# Recognition of translation initiation factor IF-2 by an antibody Fv

The target, from Aurantimonadaceae translation initiation factor IF-2: MAKGIDSAIDSVSERVEGICEFLHELDSGKPVDEQALKTAVHDCANVSQSMKSLKRVAERLESQRKPSK

The starting Fv: VH: QVQLQESGPGLVKPSETLSLTCTVSGYSIDDRKAWGWIRQPPGKGLEWIGSIRRGTEKDYNPSLKTRVTISVDTSKNQFSLKLSSVTAADTAVYYCARIFYLLGFDPGLVNLIVSIWGQGTMVTVSS VL: QSALTQPPSASGSPGQSVTISCTGTSSDIGGGYDVSWYQQHPGKAPKLMIYEDSFRPSGVPDRFSGSKSGNTASLTVSGLQAEDEADYYCSSTDSSGNLVFGGGTKLTVL

The two are predicted to dock like this:
């Protein structure tokens, strides 16, 4: 379970870093690289899915904790 | 640009320990990135040796794990491989690597991808 | 121990298309794990050509394409050029978290 959270965080980190790198290139005025754009769009979709996976793991961990009295 | 460079002895005697260092430039090791080692015997295919995440989380090829240690020196921006008790079968080109651990889109499986390879260094185990 | 199987060789003439297969098991490709492809010229380090089954990193020509169905992935090289002559390795991840490689395919341009 803890490995699943860390793996999801690591994946999000890698994809966001790539998206930011693409946005930096775009902001510098370079012509749009169509493959880099496709990659950035793909990474955005995967970040969204990874966040859903993180939410499911977090909800499961919260349900396993005993309520405080 | 991130670049990886292997260094270490090219000749190791049987039963001794193979020791290699990878120097990383253009990027800091002390983050959530993964680093690893892959080898290739002359004229043969690629074999993953192991990887290390966040400086401390280690994944080793089960066939080698009893002989392998991968470690990080963040102050030098380097990571290393030690392979103990070598034989002629350990003669190979050794590559250090930046490894992505990426969550698959669905079913959410973790995948390892070698994003950047070092130049490779030949290590010969000679009796 | 890797179960990823590639043909040992493949060939084609300039301008043709060549497809290289990579077959795994239910513990890796068949379990839903992604496939990557690496190109290796003699004496050089491998280079990532395809990851996540079909995605090309920046700088890889669009004549390289990847696909996957069931236990089998394919790398297709269209518009074959002399510089494509190299060894090609597929890789995947298995259910134990191991990075696994195919045995490699030597692509010859006739």

The site is largely helical. One stretch of the target presents acidic Asp6, Asp10, Glu14 and Glu17 among small and nonpolar residues, together with Arg15; another runs from Gln35 to Arg60. Initially, basic VH side chains meet the acidic residues, CDR-H3 touches both stretches, and CDR-L2 lies near Arg15, Gln35 and His42.

All structures and outcomes here are computed, with no experimental measurements behind them. Binder residues are marked VH or VL, and unmarked residues belong to the target. Numbering is sequential along each chain and follows no antibody scheme. The parent is the best design so far.

## 1. VH K33H

With VH K33H, predicted binding comes out weaker than for the parent. In CDR-H1, VH Lys33 hydrogen-bonds to Ser13, rests against Glu14 and forms salt bridges with Glu14 and Glu17. The mutant cannot be placed reliably on the target. Histidine is shorter and mostly uncharged, so it probably complements this acidic patch poorly. Lysine stays.

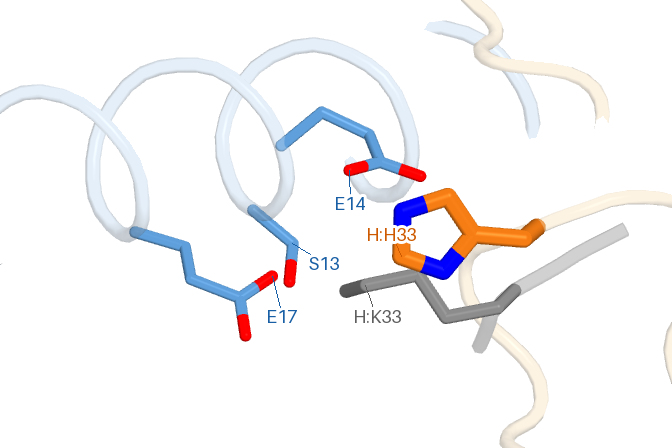
VH K33H overlaid on the parent's pose, with the old side chain gray, the new one orange, and target Ser13, Glu14 and Glu17 blue. Only one of the repeated predictions is pictured each time, with dashes for its possible hydrogen bonds; the description keeps to bonds found in a majority of the models.

## 2. VL E52M

The binder is altered by VL E52M, and its predicted grip loosens. VL Glu52, in CDR-L2, pairs with Arg15 and hydrogen-bonds to His42, although it also lies near the like-charged Asp43. Methionine leaves the binding geometry uncertain. The polar bonds apparently outweigh any repulsion, and glutamate is retained.

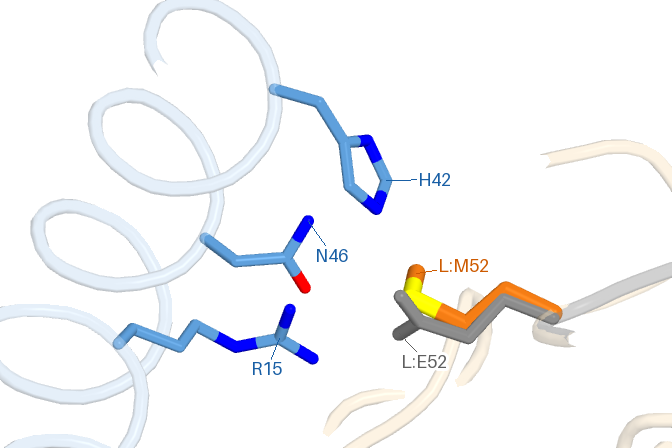
VL E52M overlaid on the parent's pose, beside target Arg15, His42 and Asn46.

## 3. VH L103Y

For the VH L103Y variant, binding is expected to decrease relative to the parent. VH Leu103, in CDR-H3, nestles against Ala8 and Ser50 while making backbone hydrogen bonds with Ser11 and Arg15. No dependable pose emerges for tyrosine. Either its bulk or the cost of burying its hydroxyl could be responsible, and this design cannot separate the two. The parent stands.

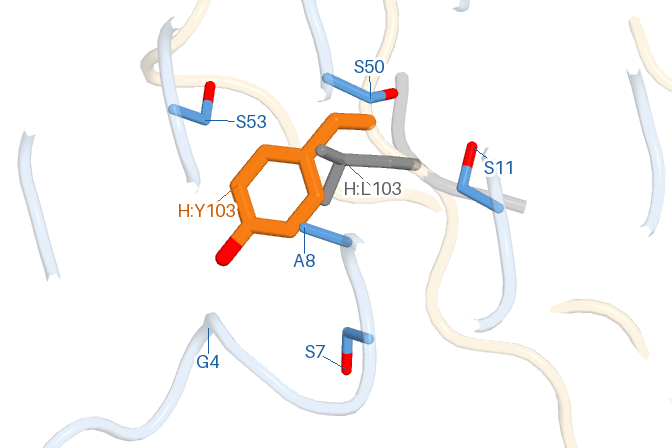
VH L103Y with target Gly4, Ser7, Ala8, Ser11, Ser50 and Ser53.

## 4. VH Y101R

Owing to VH Y101R, the modelled complex weakens. VH Tyr101 of CDR-H3 only grazes Asp10 and Ser11, and the mutant has no well-defined placement, so contacts do not explain the loss. The ring may help to shape the loop. Tyrosine is kept.

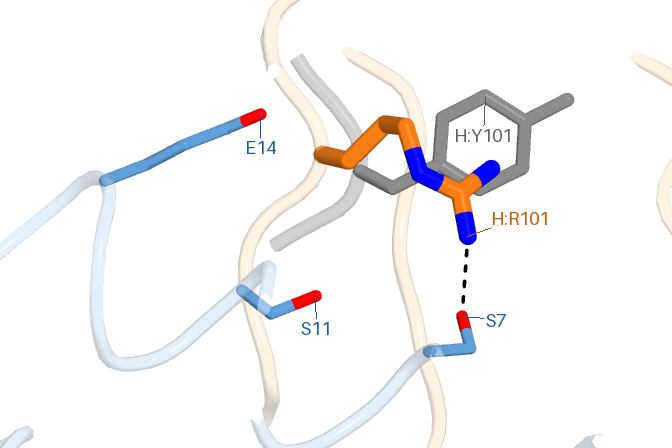
VH Y101R with target Ser7, Ser11 and Glu14.

## 5. VH L102Y

The mutation VH L102Y is predicted to be affinity-enhancing. VH Leu102 of CDR-H3 lies against Glu14 and Arg15, whereas tyrosine merely brushes Ala8 and Arg15. The Fv as a whole shifts, however. VH Arg53 gains contact with Gly4 and a salt bridge to Asp6, and VH Asp59 meets Lys3. In exchange, VH Tyr27 leaves Glu17 and VH Lys33 loses its packing against Glu14.

The benefit plausibly comes from this repositioning, since the ring itself touches so little. This design becomes the parent.

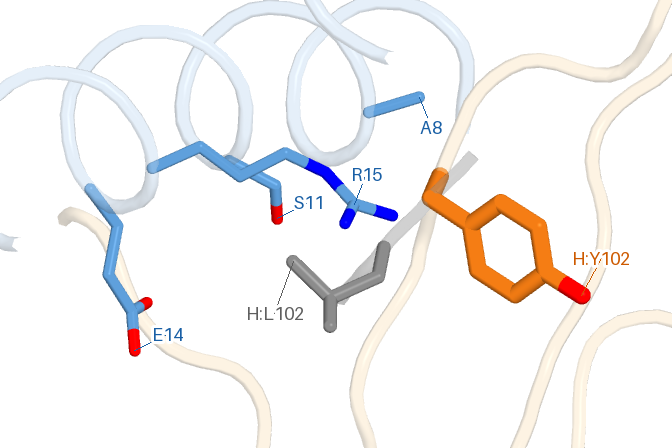
VH L102Y with target Ala8, Ser11, Glu14 and Arg15.

## 6. VL F55R

With VL F55R, computed binding comes out about equal to the parent's. VL Phe55 of CDR-L2 covers Lys38, Thr39 and His42, of which arginine retains only His42. Elsewhere, VL Arg56 gains a backbone hydrogen bond with Gln35, VH Phe105 loses its own with Gln49, and VL Glu52 approaches Asp43. The changes seem to balance, and the mutation is not adopted.

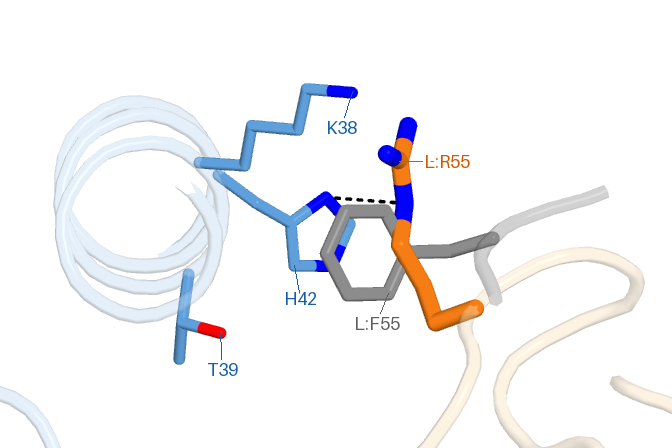
VL F55R with target Lys38, Thr39 and His42.

## 7. VH D106Q

The binder is altered by VH D106Q, and its predicted grip tightens. VH Asp106 of CDR-H3 scarcely reaches Ser53, and glutamine has no persistent partner on the target. Nearby, VH Leu103 acquires a backbone hydrogen bond with Asn46. The effect appears indirect: removing the charge may let the loop settle differently or make it easier to shed water on binding. The mutation joins VH L102Y in the parent.

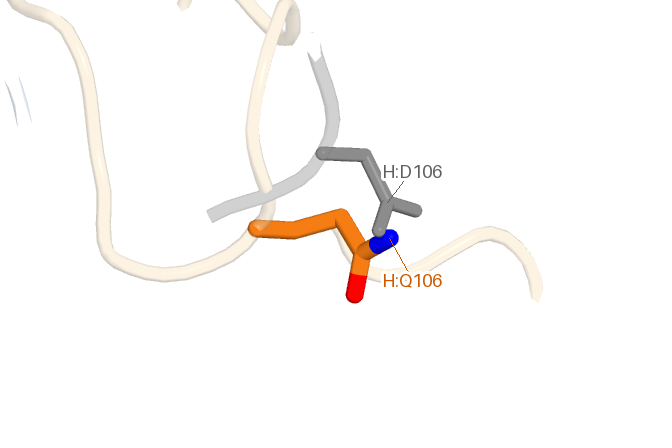
VH D106Q, with no target residue near enough to be drawn.

## 8. VH Y102L

Once the reversion VH Y102L is made, binding is expected to decrease. Leucine sits against Ser11, Glu14 and Arg15, where tyrosine only skims Ala8, Ser11 and Arg15. The pose shifts again: VH Arg32 meets Ile9, and VH Lys33 gains packing with Glu14 and a salt bridge to Glu17. Meanwhile VH Arg53 loses its packing with Gly4 and Ser7 and its bridge to Asp6.

As in design 5, closer local packing seems to count for less than the position of the whole Fv. Tyrosine remains.

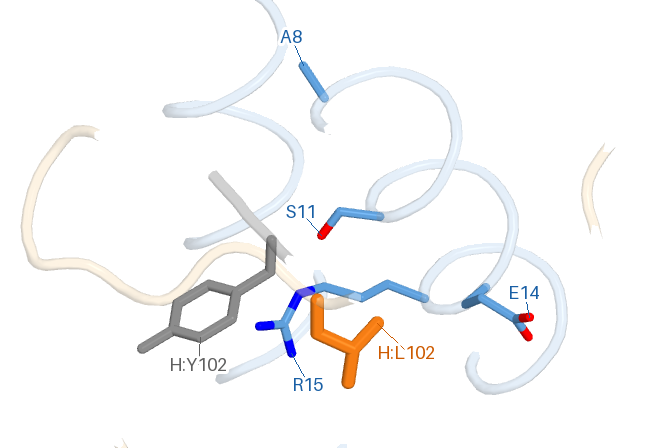
VH Y102L with target Ala8, Ser11, Glu14 and Arg15.

## 9. VH K33R

Following VH K33R, the complex is predicted to hold about as well as before. Arginine preserves the salt bridge that lysine makes to Glu14. VH Arg32 gains a bridge to Glu17 and VL Arg56 escapes the like charge of Lys38, while packing lapses between VH Arg53 and Ser7 and between VH Pro107 and target Arg56.

Together with the histidine result in the starting Fv, this suggests that the position needs a long, positive side chain. The parent keeps lysine.

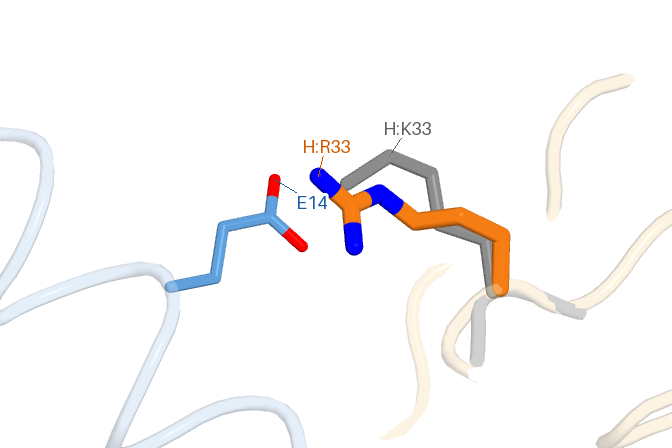
VH K33R with target Glu14.

## 10. VH R53F

The mutation VH R53F is predicted to be affinity-reducing. VH Arg53, in CDR-H2, lies along Gly4 and Ser7, hydrogen-bonds to Ser7 and pairs with Asp6. Phenylalanine keeps only the packing against Ser7. VH Arg54 also loses its packing with Asp6, and acidic VH Glu57 draws near that aspartate.

A new salt bridge between VH Asp59 and Lys3 apparently cannot make up for the missing positive charge and hydrogen bond. Arginine is retained.

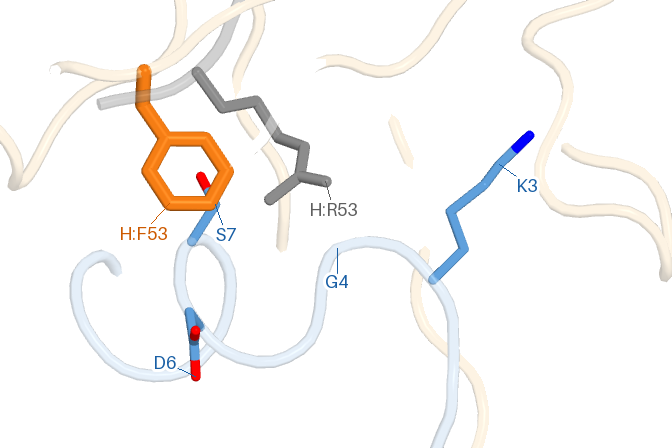
VH R53F with target Lys3, Gly4, Asp6 and Ser7.

## 11. VH L103T

With VH L103T, predicted binding comes out far weaker than for the parent. VH Leu103 now contacts Ala8, Ser50 and Leu54, alongside its backbone bond with Asn46. The threonine mutant finds no convincing pose. A short, polar, β-branched side chain probably cannot fill the space between these helical stretches, and leucine stays.

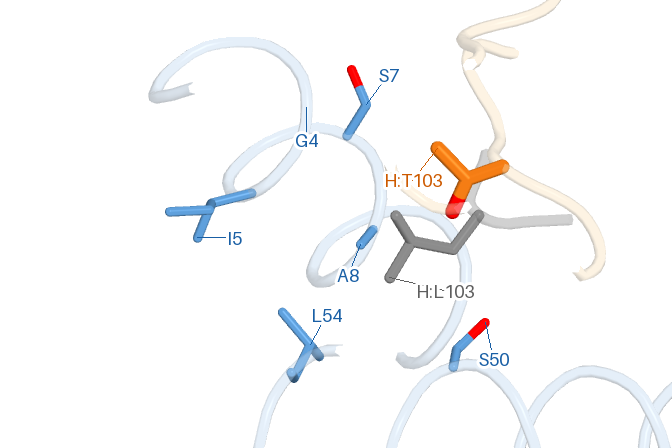
VH L103T with target Gly4, Ile5, Ser7, Ala8, Ser50 and Leu54.

## 12. VH L103G

The binder is altered by VH L103G, and its modelled grip loosens greatly. Again its position on the target is unresolved. Glycine has no side chain to offer Ala8, Ser50 or Leu54, and it may also make the loop more flexible. The similar result with threonine points to lost nonpolar volume as the shared cause. The parent is unchanged.

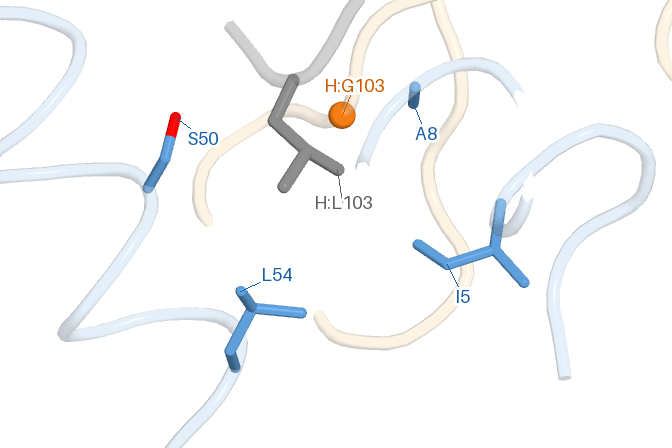
VH L103G overlaid on the parent's pose, beside target Ile5, Ala8, Ser50 and Leu54.

## 13. VH L103F

For the VH L103F variant, binding is expected to increase greatly. Phenylalanine keeps leucine's contacts with Ala8, Ser50 and Leu54 and the backbone bond with Asn46, and extends to Ile9, Val12 and Ser53. VH Pro107 transfers its packing from target Arg56 to Lys52, and VL Arg56 is no longer close to Lys38.

The ring appears to fill a largely hydrophobic pocket that leucine only partly occupies. That makes the hydroxyl the likelier liability of tyrosine in design 3, although that design had a different parent and the comparison is imperfect. VH L103F is carried forward.

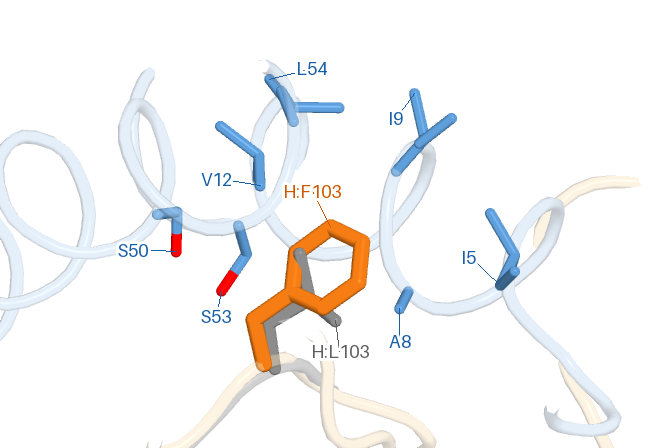
VH L103F with target Ile5, Ala8, Ile9, Val12, Ser50, Ser53 and Leu54.

## 14. VH Y102W

Owing to VH Y102W, the modelled complex weakens sharply. Tyrosine's glancing contacts with Ala8, Ser11 and Arg15 give way to an indole lying against Arg15 and Asn46, and VL Phe55 loses touch with Lys38. These changes hardly explain so large a loss. Since leucine also fares worse than tyrosine, the position may need a particular shape to seat the loop. Tyrosine is kept.

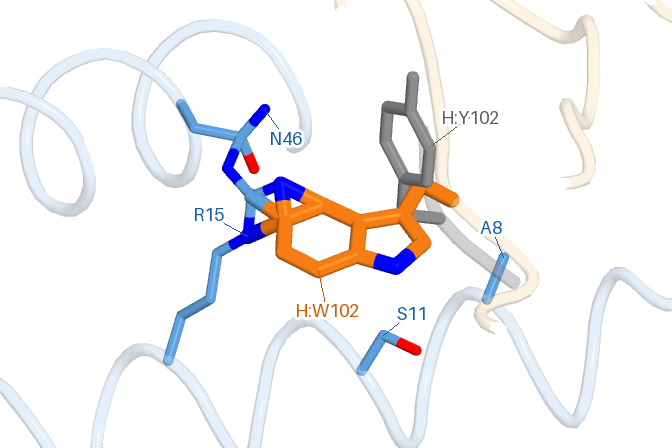
VH Y102W with target Ala8, Ser11, Arg15 and Asn46.

## 15. VH R54N

The mutation VH R54N is predicted to be roughly affinity-neutral. VH Arg54 of CDR-H2 leans on Asp6 and forms salt bridges with Asp6 and Asp10, whereas asparagine simply hydrogen-bonds to Asp6. These ion pairs may yield little net energy once the cost of stripping their water is paid. The mutation is not adopted.

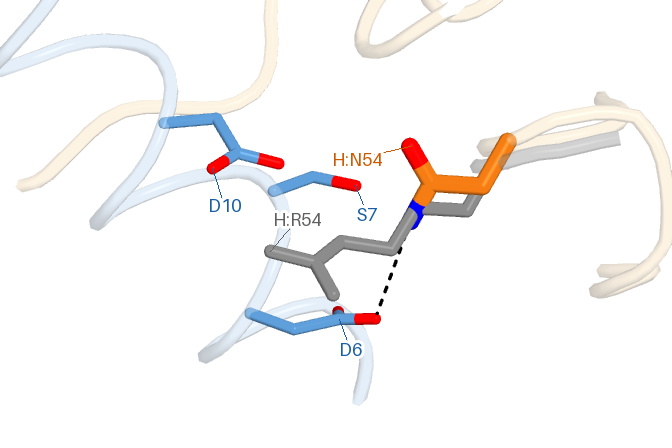
VH R54N with target Asp6, Ser7 and Asp10.

## What the target asks of a binder

The best overall is design 13, which combines VH L102Y, L103F and D106Q. It is predicted to bind far better than the starting Fv, through a confidently modelled interface.

Its sequence: VH: QVQLQESGPGLVKPSETLSLTCTVSGYSIDDRKAWGWIRQPPGKGLEWIGSIRRGTEKDYNPSLKTRVTISVDTSKNQFSLKLSSVTAADTAVYYCARIFYYFGFQPGLVNLIVSIWGQGTMVTVSS VL: QSALTQPPSASGSPGQSVTISCTGTSSDIGGGYDVSWYQQHPGKAPKLMIYEDSFRPSGVPDRFSGSKSGNTASLTVSGLQAEDEADYYCSSTDSSGNLVFGGGTKLTVL

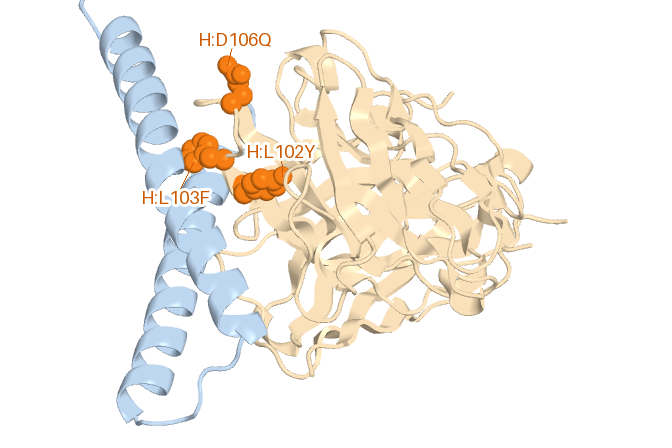
The final complex, with the target pale blue, the binder pale orange and the side chains that differ from the start as orange spheres.

The predictions favor a large, nonpolar anchor at VH 103, best supplied by phenylalanine reaching from Ala8, Ile9 and Val12 across to Ser50, Ser53 and Leu54. Around it they prefer tyrosine at VH 101 and 102, and neutral glutamine over aspartate at VH 106. The gains at VH 102 and 106 seem to arise through contacts made by other residues.

They also favor complementary charges: arginine at VH 53 for Asp6, lysine or arginine at VH 33 near Glu14, and glutamate at VL 52 for Arg15 and His42. VH Arg32 and VH Arg98 pair with Glu17 and Glu14 in the final model, though neither is tested by mutation. VH 54 tolerates asparagine, and VL 55 arginine.

The predictions weigh against small or hydroxyl-bearing residues at VH 103, arginine at VH 101, and the loss of charge at VH 33, VH 53 or VL 52. They likewise disfavor leucine and tryptophan at VH 102, even though both touch the target more closely than tyrosine does.